Client: How can an antibody grip a site where greasy side chains lie among acids and bases? The target is the CRISPR-associated endoribonuclease Cas6 from Clostridioides difficile.

Target sequence: MHKEHEIKENGVIFKTMSPIIVKNKEGKYLDVEDSNYIECLNYIANLTLESIRGSGLRKPLEFIPLNFKKRVLKEKIRGFKEREFYYINAYAGTFFLKGDMEDLNALYKMGIGYRRTENAGMVDILK

Starting antibody Fv: VH: QVQLQQPGAELVKPGASVKLSCKASGYTFLFHLMHWVKQRPGHGLEWIGEIYTYKGTANYNEKIQKKATLTADKSSSTAFMQLSSLTSEDSAVYYCARPVGLGYMGVWGAGTTVTVSS VL: DILLTQSPAILSVSPGERVSFSCRASQSVRLLLHWYQQRTNGSPRLLIKYTTQSVSGIPSRFSGSGSGTDFTLSINSVESEDIANYYCQQSFGDRVTFGSGTKLEIK

Folding the sequences together gives this model.
Amino acid sequence: MHKEHEIKENGVIFKTMSPIIVKNKEGKYLDVEDSNYIECLNYIANLTLESIRGSGLRKPLEFIPLNFKKRVLKEKIRGFKEREFYYINAYAGTFFLKGDMEDLNALYKMGIGYRRTENAGMVDILK
Amino acid sequence: QVQLQQPGAELVKPGASVKLSCKASGYTFLFHLMHWVKQRPGHGLEWIGEIYTYKGTANYNEKIQKKATLTADKSSSTAFMQLSSLTSEDSAVYYCARPVGLGYMGVWGAGTTVTVSS
Amino acid sequence: DILLTQSPAILSVSPGERVSFSCRASQSVRLLLHWYQQRTNGSPRLLIKYTTQSVSGIPSRFSGSGSGTDFTLSINSVESEDIANYYCQQSFGDRVTFGSGTKLEIK
Repeated sequence: MHKEHEIKENGVIFKTMSPIIVKNKEGKYLDVEDSNYIECLNYIANLTLESIRGSGLRKPLEFIPLNFKKRVLKEKIRGFKEREFYYINAYAGTFFLKGDMEDLNALYKMGIGYRRTENAGMVDILK
Repeated sequence: QVQLQQPGAELVKPGASVKLSCKASGYTFLFHLMHWVKQRPGHGLEWIGEIYTYKGTANYNEKIQKKATLTADKSSSTAFMQLSSLTSEDSAVYYCARPVGLGYMGVWGAGTTVTVSS
Repeated sequence: DILLTQSPAILSVSPGERVSFSCRASQSVRLLLHWYQQRTNGSPRLLIKYTTQSVSGIPSRFSGSGSGTDFTLSINSVESEDIANYYCQQSFGDRVTFGSGTKLEIK
């Protein structure tokens, strides 16, 4: 349904339809307050766009959390025993994203952040 | 610990060109912009332009005569601004500045003072 | 381009007073408005980002408010080291612009 809007400006307010996951190269699931959150968000967005359309971000994304709250996801450790879980810092809510209009439209269709193939990071345009 | 190193001064003759450097250190250099800002003595800050160092694409202040050409060298983490056809109106301090993963200018160089004098 | 108008051009206050700097945008910049301090012979220094957000290493007496087109930087108790020029800057438009600046003097 509903992808009837196209983003026609270099900025948009998004609402998450599923939590956004951002991870650094060392495997840490980042909090929005981590000093490298926006850098890591840009890294995965660039890889996403390279994978889908053959070229990465046209310009860096600027990210401003609005009502953007932590949603800790609990995941079962695959393998040996059912005694342990690990926790994934994820975020849901509203945020402003500035970038190239074509990049924003592509991210709107494909999702933002890590684990998009598991339906994380889906967003809708908030008016 | 992001730092931007700029040479302190350049003395040039009218009509000449100068290439100003801005060497970044302490910093992961992909996915960022480098901004250049001019300040004439006794005047405010004037944005000259920005360069996306990953792609080498630049965006310029269209309200002023295009005097500047922005380039970047990824291997040395250095941004450059070439100023051409210099006049006394180009005598100013030229700053490089950049965000640190954010949309504001969080790190500034010390500035290069360009003096155009015959 | 988005014009940023700062007023007044000069503020003259006594130590310990509260002071406010005004920045008005010719069109909405939403929250993408930032404030800088520049002391004589120094580089600009970021004070407030995204209208209200604090910056590590900046004294808590500095605060920001506003949205859209009307923005304020405040110092709740001015100190002598606050003598400087203050600039607003927007990052919403396709091109960055700075305000004309406000000079703070201490009497």

Consultant: It must cover nonpolar patches, such as Ile64 and Phe96, while offering partners to charged neighbors, such as Glu62 and Lys98. All structures and outcomes here are computed predictions, and real binding may differ. Numbering is sequential along each chain, and residues without a heavy-chain or light-chain label are the target's. Each mutant is compared with the template, the best design so far.

Client: What do heavy-chain Tyr52Phe and Gly103Asn do?

Consultant: They are predicted to be harmless, with no real gain, so the template stays. The ring still lies against the Arg58–Lys59–Pro60 loop and adds Leu57, suggesting its hydroxyl is dispensable. The asparagine settles against Glu62.

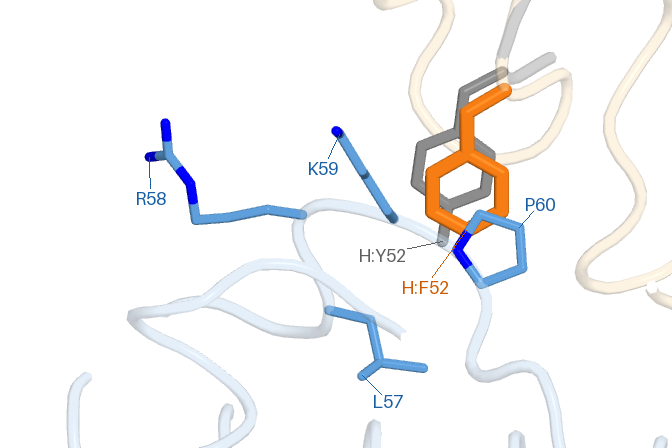
Heavy-chain Tyr52Phe beside Leu57 through Pro60, with the old side chain gray, the new orange and the target blue. Only one of the repeated predictions is pictured each time, with dashes for its possible hydrogen bonds; the discussion ignores those that don't recur across predictions.

Client: And heavy-chain Phe31Tyr, Leu33Phe and Gly101Ser?

Consultant: This mutant ranks worse. The tyrosine keeps Tyr43 and Asn46, the phenylalanine adds Lys59 to Pro60, and the serine reaches Ile38. These contacts don't explain the decline.

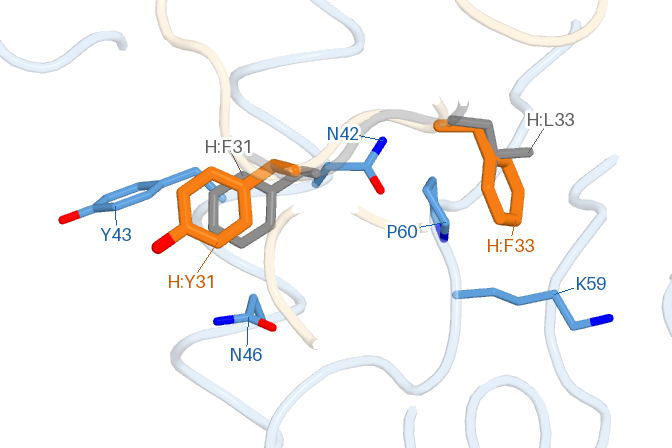
Heavy-chain Phe31Tyr and Leu33Phe with Asn42, Tyr43, Asn46, Lys59 and Pro60.

Client: What about light-chain Leu31Phe, in CDR-L1?

Consultant: It is predicted to bind better and becomes the template. Leucine only grazed Leu66, whereas phenylalanine covers Ile64, Leu66 and Phe96, though light-chain Leu32 gives up Ile64. The broader ring probably buries more of these hydrophobic strands.

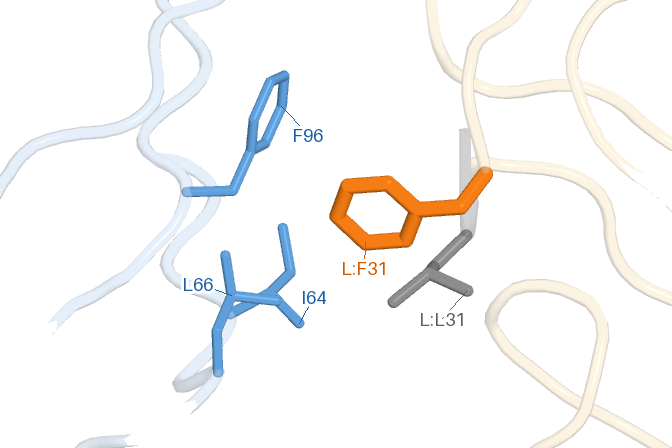
Light-chain Leu31Phe with Ile64, Leu66 and Phe96.

Client: Heavy-chain Phe31Ile and Tyr52Glu, with light-chain Leu32Ile?

Consultant: That ranks far worse. The original residues rested on Tyr43, the Pro60 loop and Phe96, respectively. The mutant cannot be placed reliably on the target, so the cause is unclear.

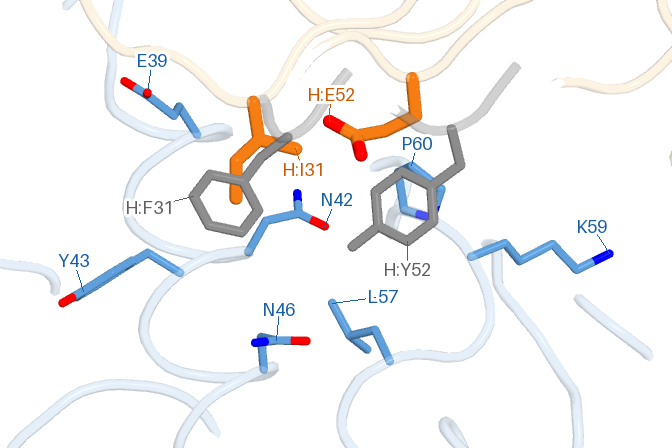
Heavy-chain Phe31Ile and Tyr52Glu with target residues including Tyr43, Lys59 and Pro60.

Client: Heavy-chain Thr28Ser and Tyr52Phe, plus light-chain Phe31Leu?

Consultant: The calculation disfavors them. The serine preserves a hydrogen bond to Glu39 and the heavy-chain ring keeps its loop, but the restored leucine loses hold of Ile64, Leu66 and Phe96. That reversal is the likeliest cause.

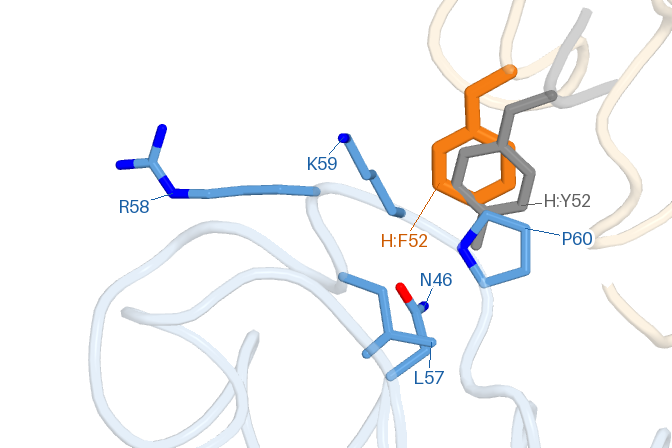
Heavy-chain Tyr52Phe with Asn46 and Leu57 through Pro60.

Client: How do heavy-chain Phe31Tyr, His32Val and Leu102Asn fare?

Consultant: They make a better predicted binder, and all are carried forward. The tyrosine touches Asn46 as well as Tyr43, while the valine merely brushes Pro60. In CDR-H3, leucine lay against Ile38 and Glu62; asparagine keeps Glu62 and hydrogen-bonds to the backbone of Phe63. Satisfying a strand's backbone may help, but no mutation is isolated.

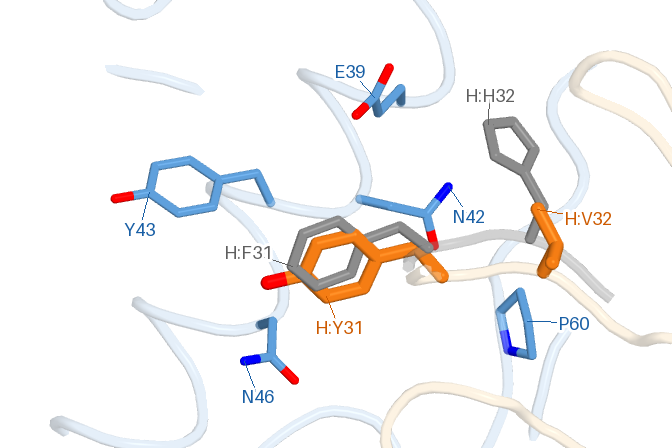
Heavy-chain Phe31Tyr and His32Val with Glu39, Asn42, Tyr43, Asn46 and Pro60.

Client: Heavy-chain Phe29Leu with light-chain Ser91Asn?

Consultant: The pair is predicted to be helpful and joins the template. The leucine meets Glu39, where phenylalanine had no lasting contact. The asparagine retains the backbone hydrogen bond with Lys98 and donates another to Glu62, which serine missed in the previous template. Either mutation could be responsible.

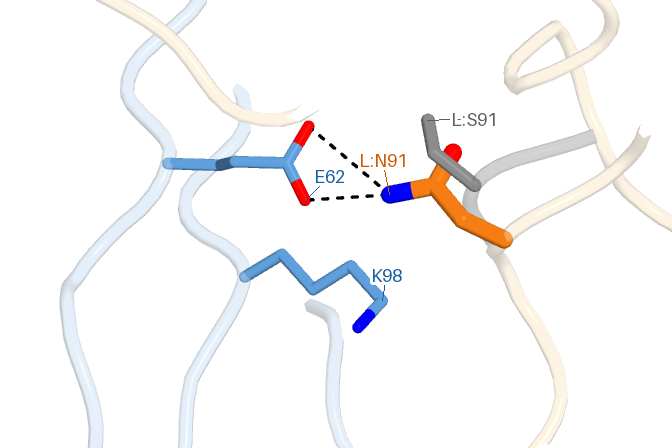
Light-chain Ser91Asn with Glu62 and Lys98.

Client: Heavy-chain Tyr31Asn and Tyr52His, with light-chain Arg30Met?

Consultant: This mutant is predicted to bind far worse. Both heavy-chain positions disengage, one from the helix bearing Tyr43, the other from the Pro60 loop. Methionine still touches Phe96 but cannot replace arginine's salt bridge with Glu9. The losses may compound.

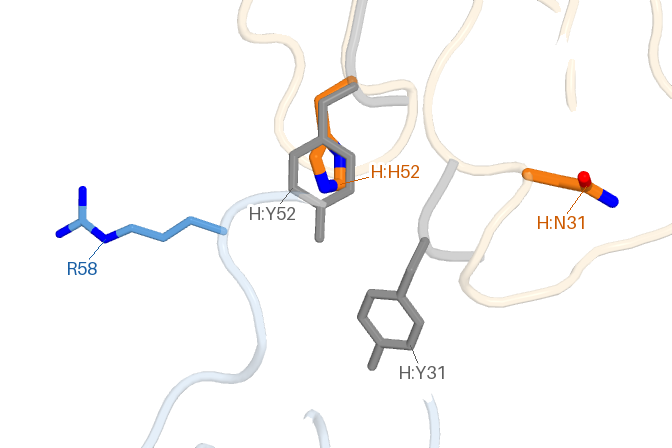
Heavy-chain Tyr31Asn and Tyr52His near Arg58, with the old binder laid onto the new pose.

Client: Heavy-chain Tyr52Ser and Tyr54Phe, with light-chain Tyr50Trp?

Consultant: The result is a poorer predicted binder. The phenylalanine gains packing on Asn46, Leu57 and Pro60, but serine scarcely reaches the loop that tyrosine covered. Tryptophan keeps Ile64 and loses the hydrogen bond to Glu62. Those losses, with some neighboring packing, plausibly outweigh the gain.

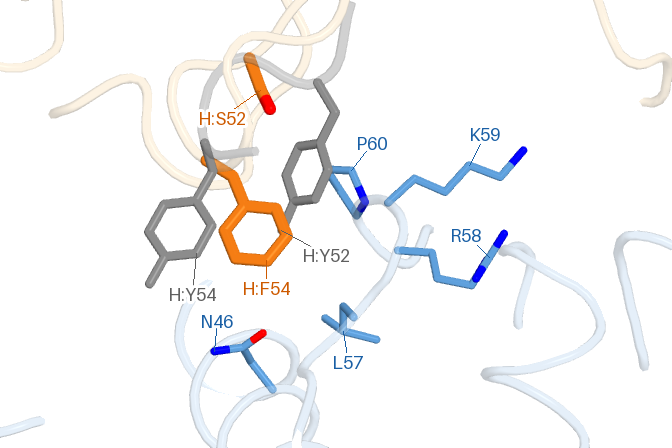
Heavy-chain Tyr54Phe and Tyr52Ser with Asn46 and Leu57 through Pro60.

Client: And heavy-chain Tyr31Gly with Thr57Asp?

Consultant: They rank about level, leaving the template unchanged. Glycine surrenders the ring's contacts with Glu39, Asn42, Tyr43 and Asn46. However, heavy-chain Leu29 and Leu30 pick up Tyr43 and Asn42, which may compensate. The aspartate, like threonine, only skims Arg58.

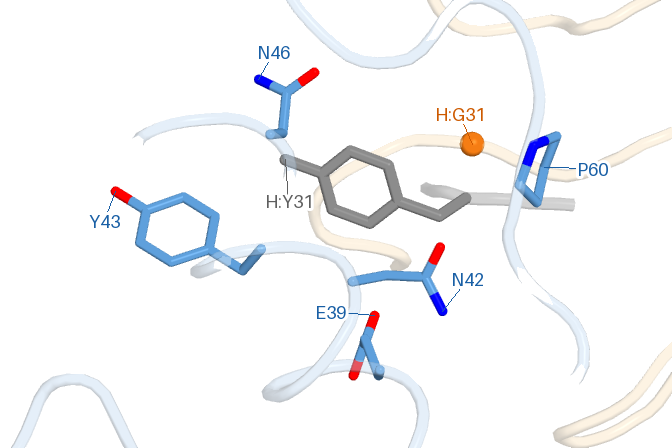
Heavy-chain Tyr31Gly with Glu39, Asn42, Tyr43, Asn46 and Pro60.

Client: Heavy-chain Leu33Phe with Lys55Arg?

Consultant: The calculation is indifferent, and neither is kept. Phenylalanine again adds Lys59. Lysine hydrogen-bonded to the backbones of Gly56 and Leu57; arginine keeps the latter bond and leans on Arg58, while light-chain Arg30 leaves Phe96. It looks like an even trade.

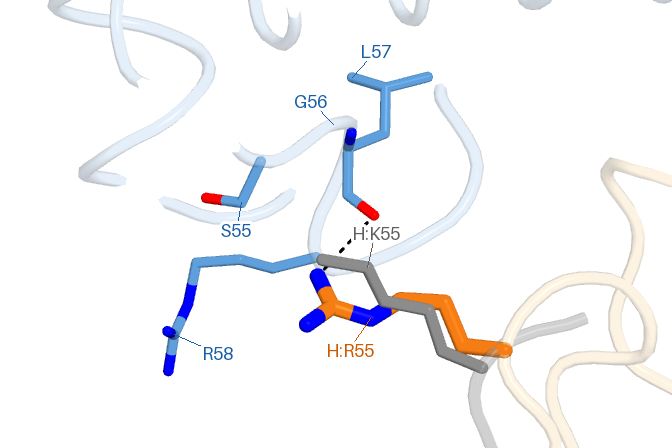
Heavy-chain Lys55Arg with Ser55 through Arg58.

Client: Heavy-chain Leu33Asp with light-chain Asn91Ser?

Consultant: These are strongly disfavored by the calculation. Serine keeps the bonds to Glu62 and Lys98 here, and aspartate still touches Pro60, though heavy-chain Lys55 loses its bond to Leu57. Burying a charge against proline may be costly, but the contacts alone don't explain so large a drop.

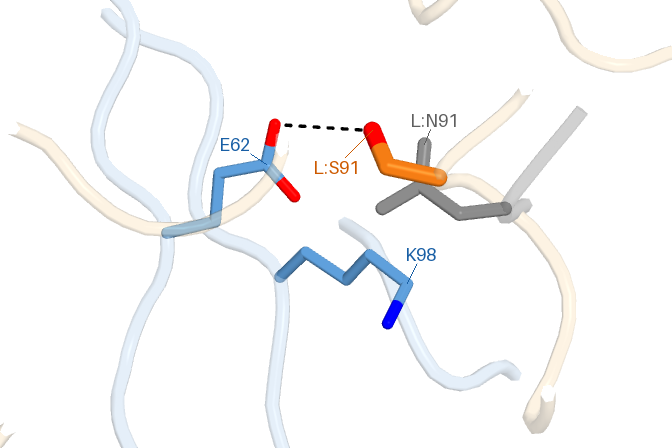
Light-chain Asn91Ser with Glu62 and Lys98.

Client: What does heavy-chain Leu33Phe do alone?

Consultant: It is predicted to be harmless but no improvement, so leucine stays. Reaching Lys59 as well as Pro60 apparently adds little, and either hydrophobic side chain seems to suit this spot.

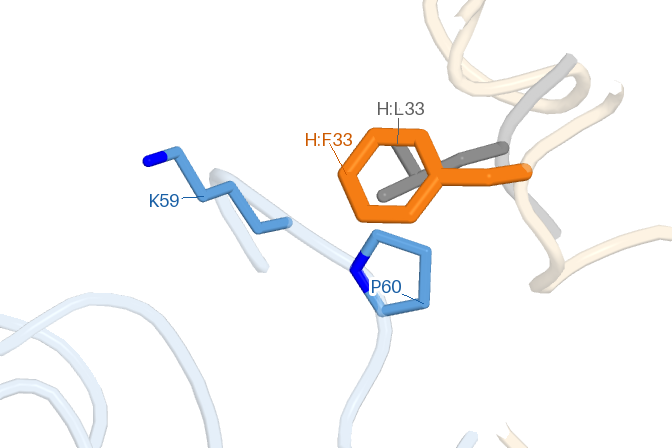
Heavy-chain Leu33Phe with Lys59 and Pro60.

Client: Heavy-chain Leu29Tyr and Tyr52Glu, with light-chain Arg30Glu?

Consultant: Together they rank far worse. The new tyrosine extends beyond Glu39 to Lys25, Cys40 and Tyr43, but the heavy-chain glutamate holds only Pro60 of its loop. The light-chain glutamate loses both Glu9 and Phe96, perhaps repelled by the acid that arginine paired with.

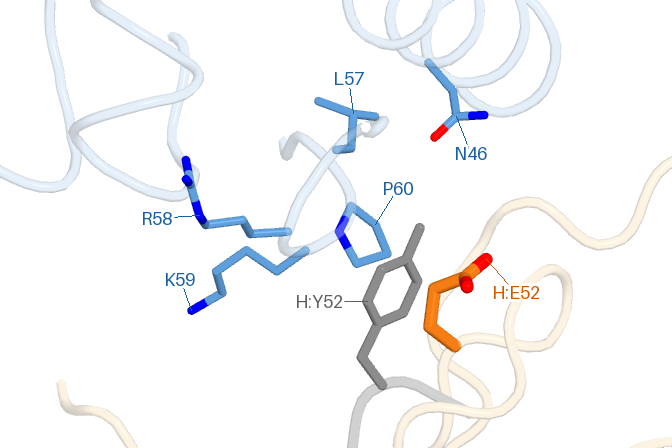
Heavy-chain Tyr52Glu with Asn46 and Leu57 through Pro60.

Client: Which design is best overall?

Consultant: The one combining heavy-chain Phe29Leu, Phe31Tyr, His32Val and Leu102Asn with light-chain Leu31Phe and Ser91Asn. It ranks far better than the start, with a confidently predicted interface.

Final sequences: VH: QVQLQQPGAELVKPGASVKLSCKASGYTLLYVLMHWVKQRPGHGLEWIGEIYTYKGTANYNEKIQKKATLTADKSSSTAFMQLSSLTSEDSAVYYCARPVGNGYMGVWGAGTTVTVSS VL: DILLTQSPAILSVSPGERVSFSCRASQSVRFLLHWYQQRTNGSPRLLIKYTTQSVSGIPSRFSGSGSGTDFTLSINSVESEDIANYYCQQNFGDRVTFGSGTKLEIK

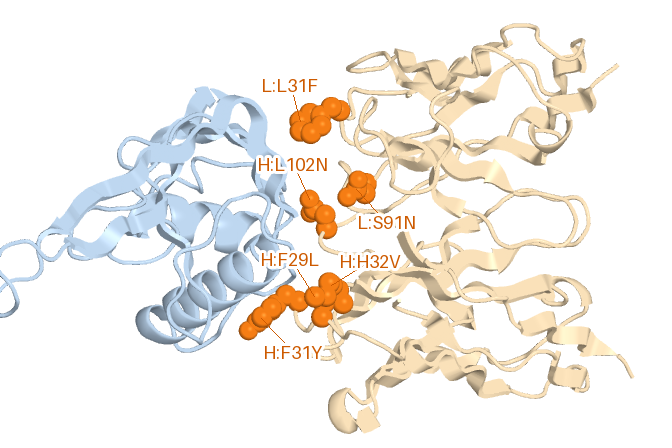
The final complex, target pale blue and binder pale orange, with side chains that differ from the start as orange spheres.

Client: So what does this target want?

Consultant: The predictions favor aromatic cover for Ile64 and Phe96 from light-chain Phe31, the only gain shown in isolation. They also favor tyrosine or phenylalanine at heavy-chain 52 and a hydrophobic residue at heavy-chain 33, both against the Pro60 loop. Heavy-chain Tyr31 covers the helix, although neighbors can apparently substitute.

Around that packing, the favored design supplies polar partners: light-chain Arg30 for Glu9, light-chain Tyr50 and Asn91 for Glu62, and heavy-chain Lys55 and Asn102 for the target's backbone. The predictions argue against acids at heavy-chain 33 or 52, shrinking the latter's ring, and removing the positive charge at light-chain 30, though each of those changes came with other mutations.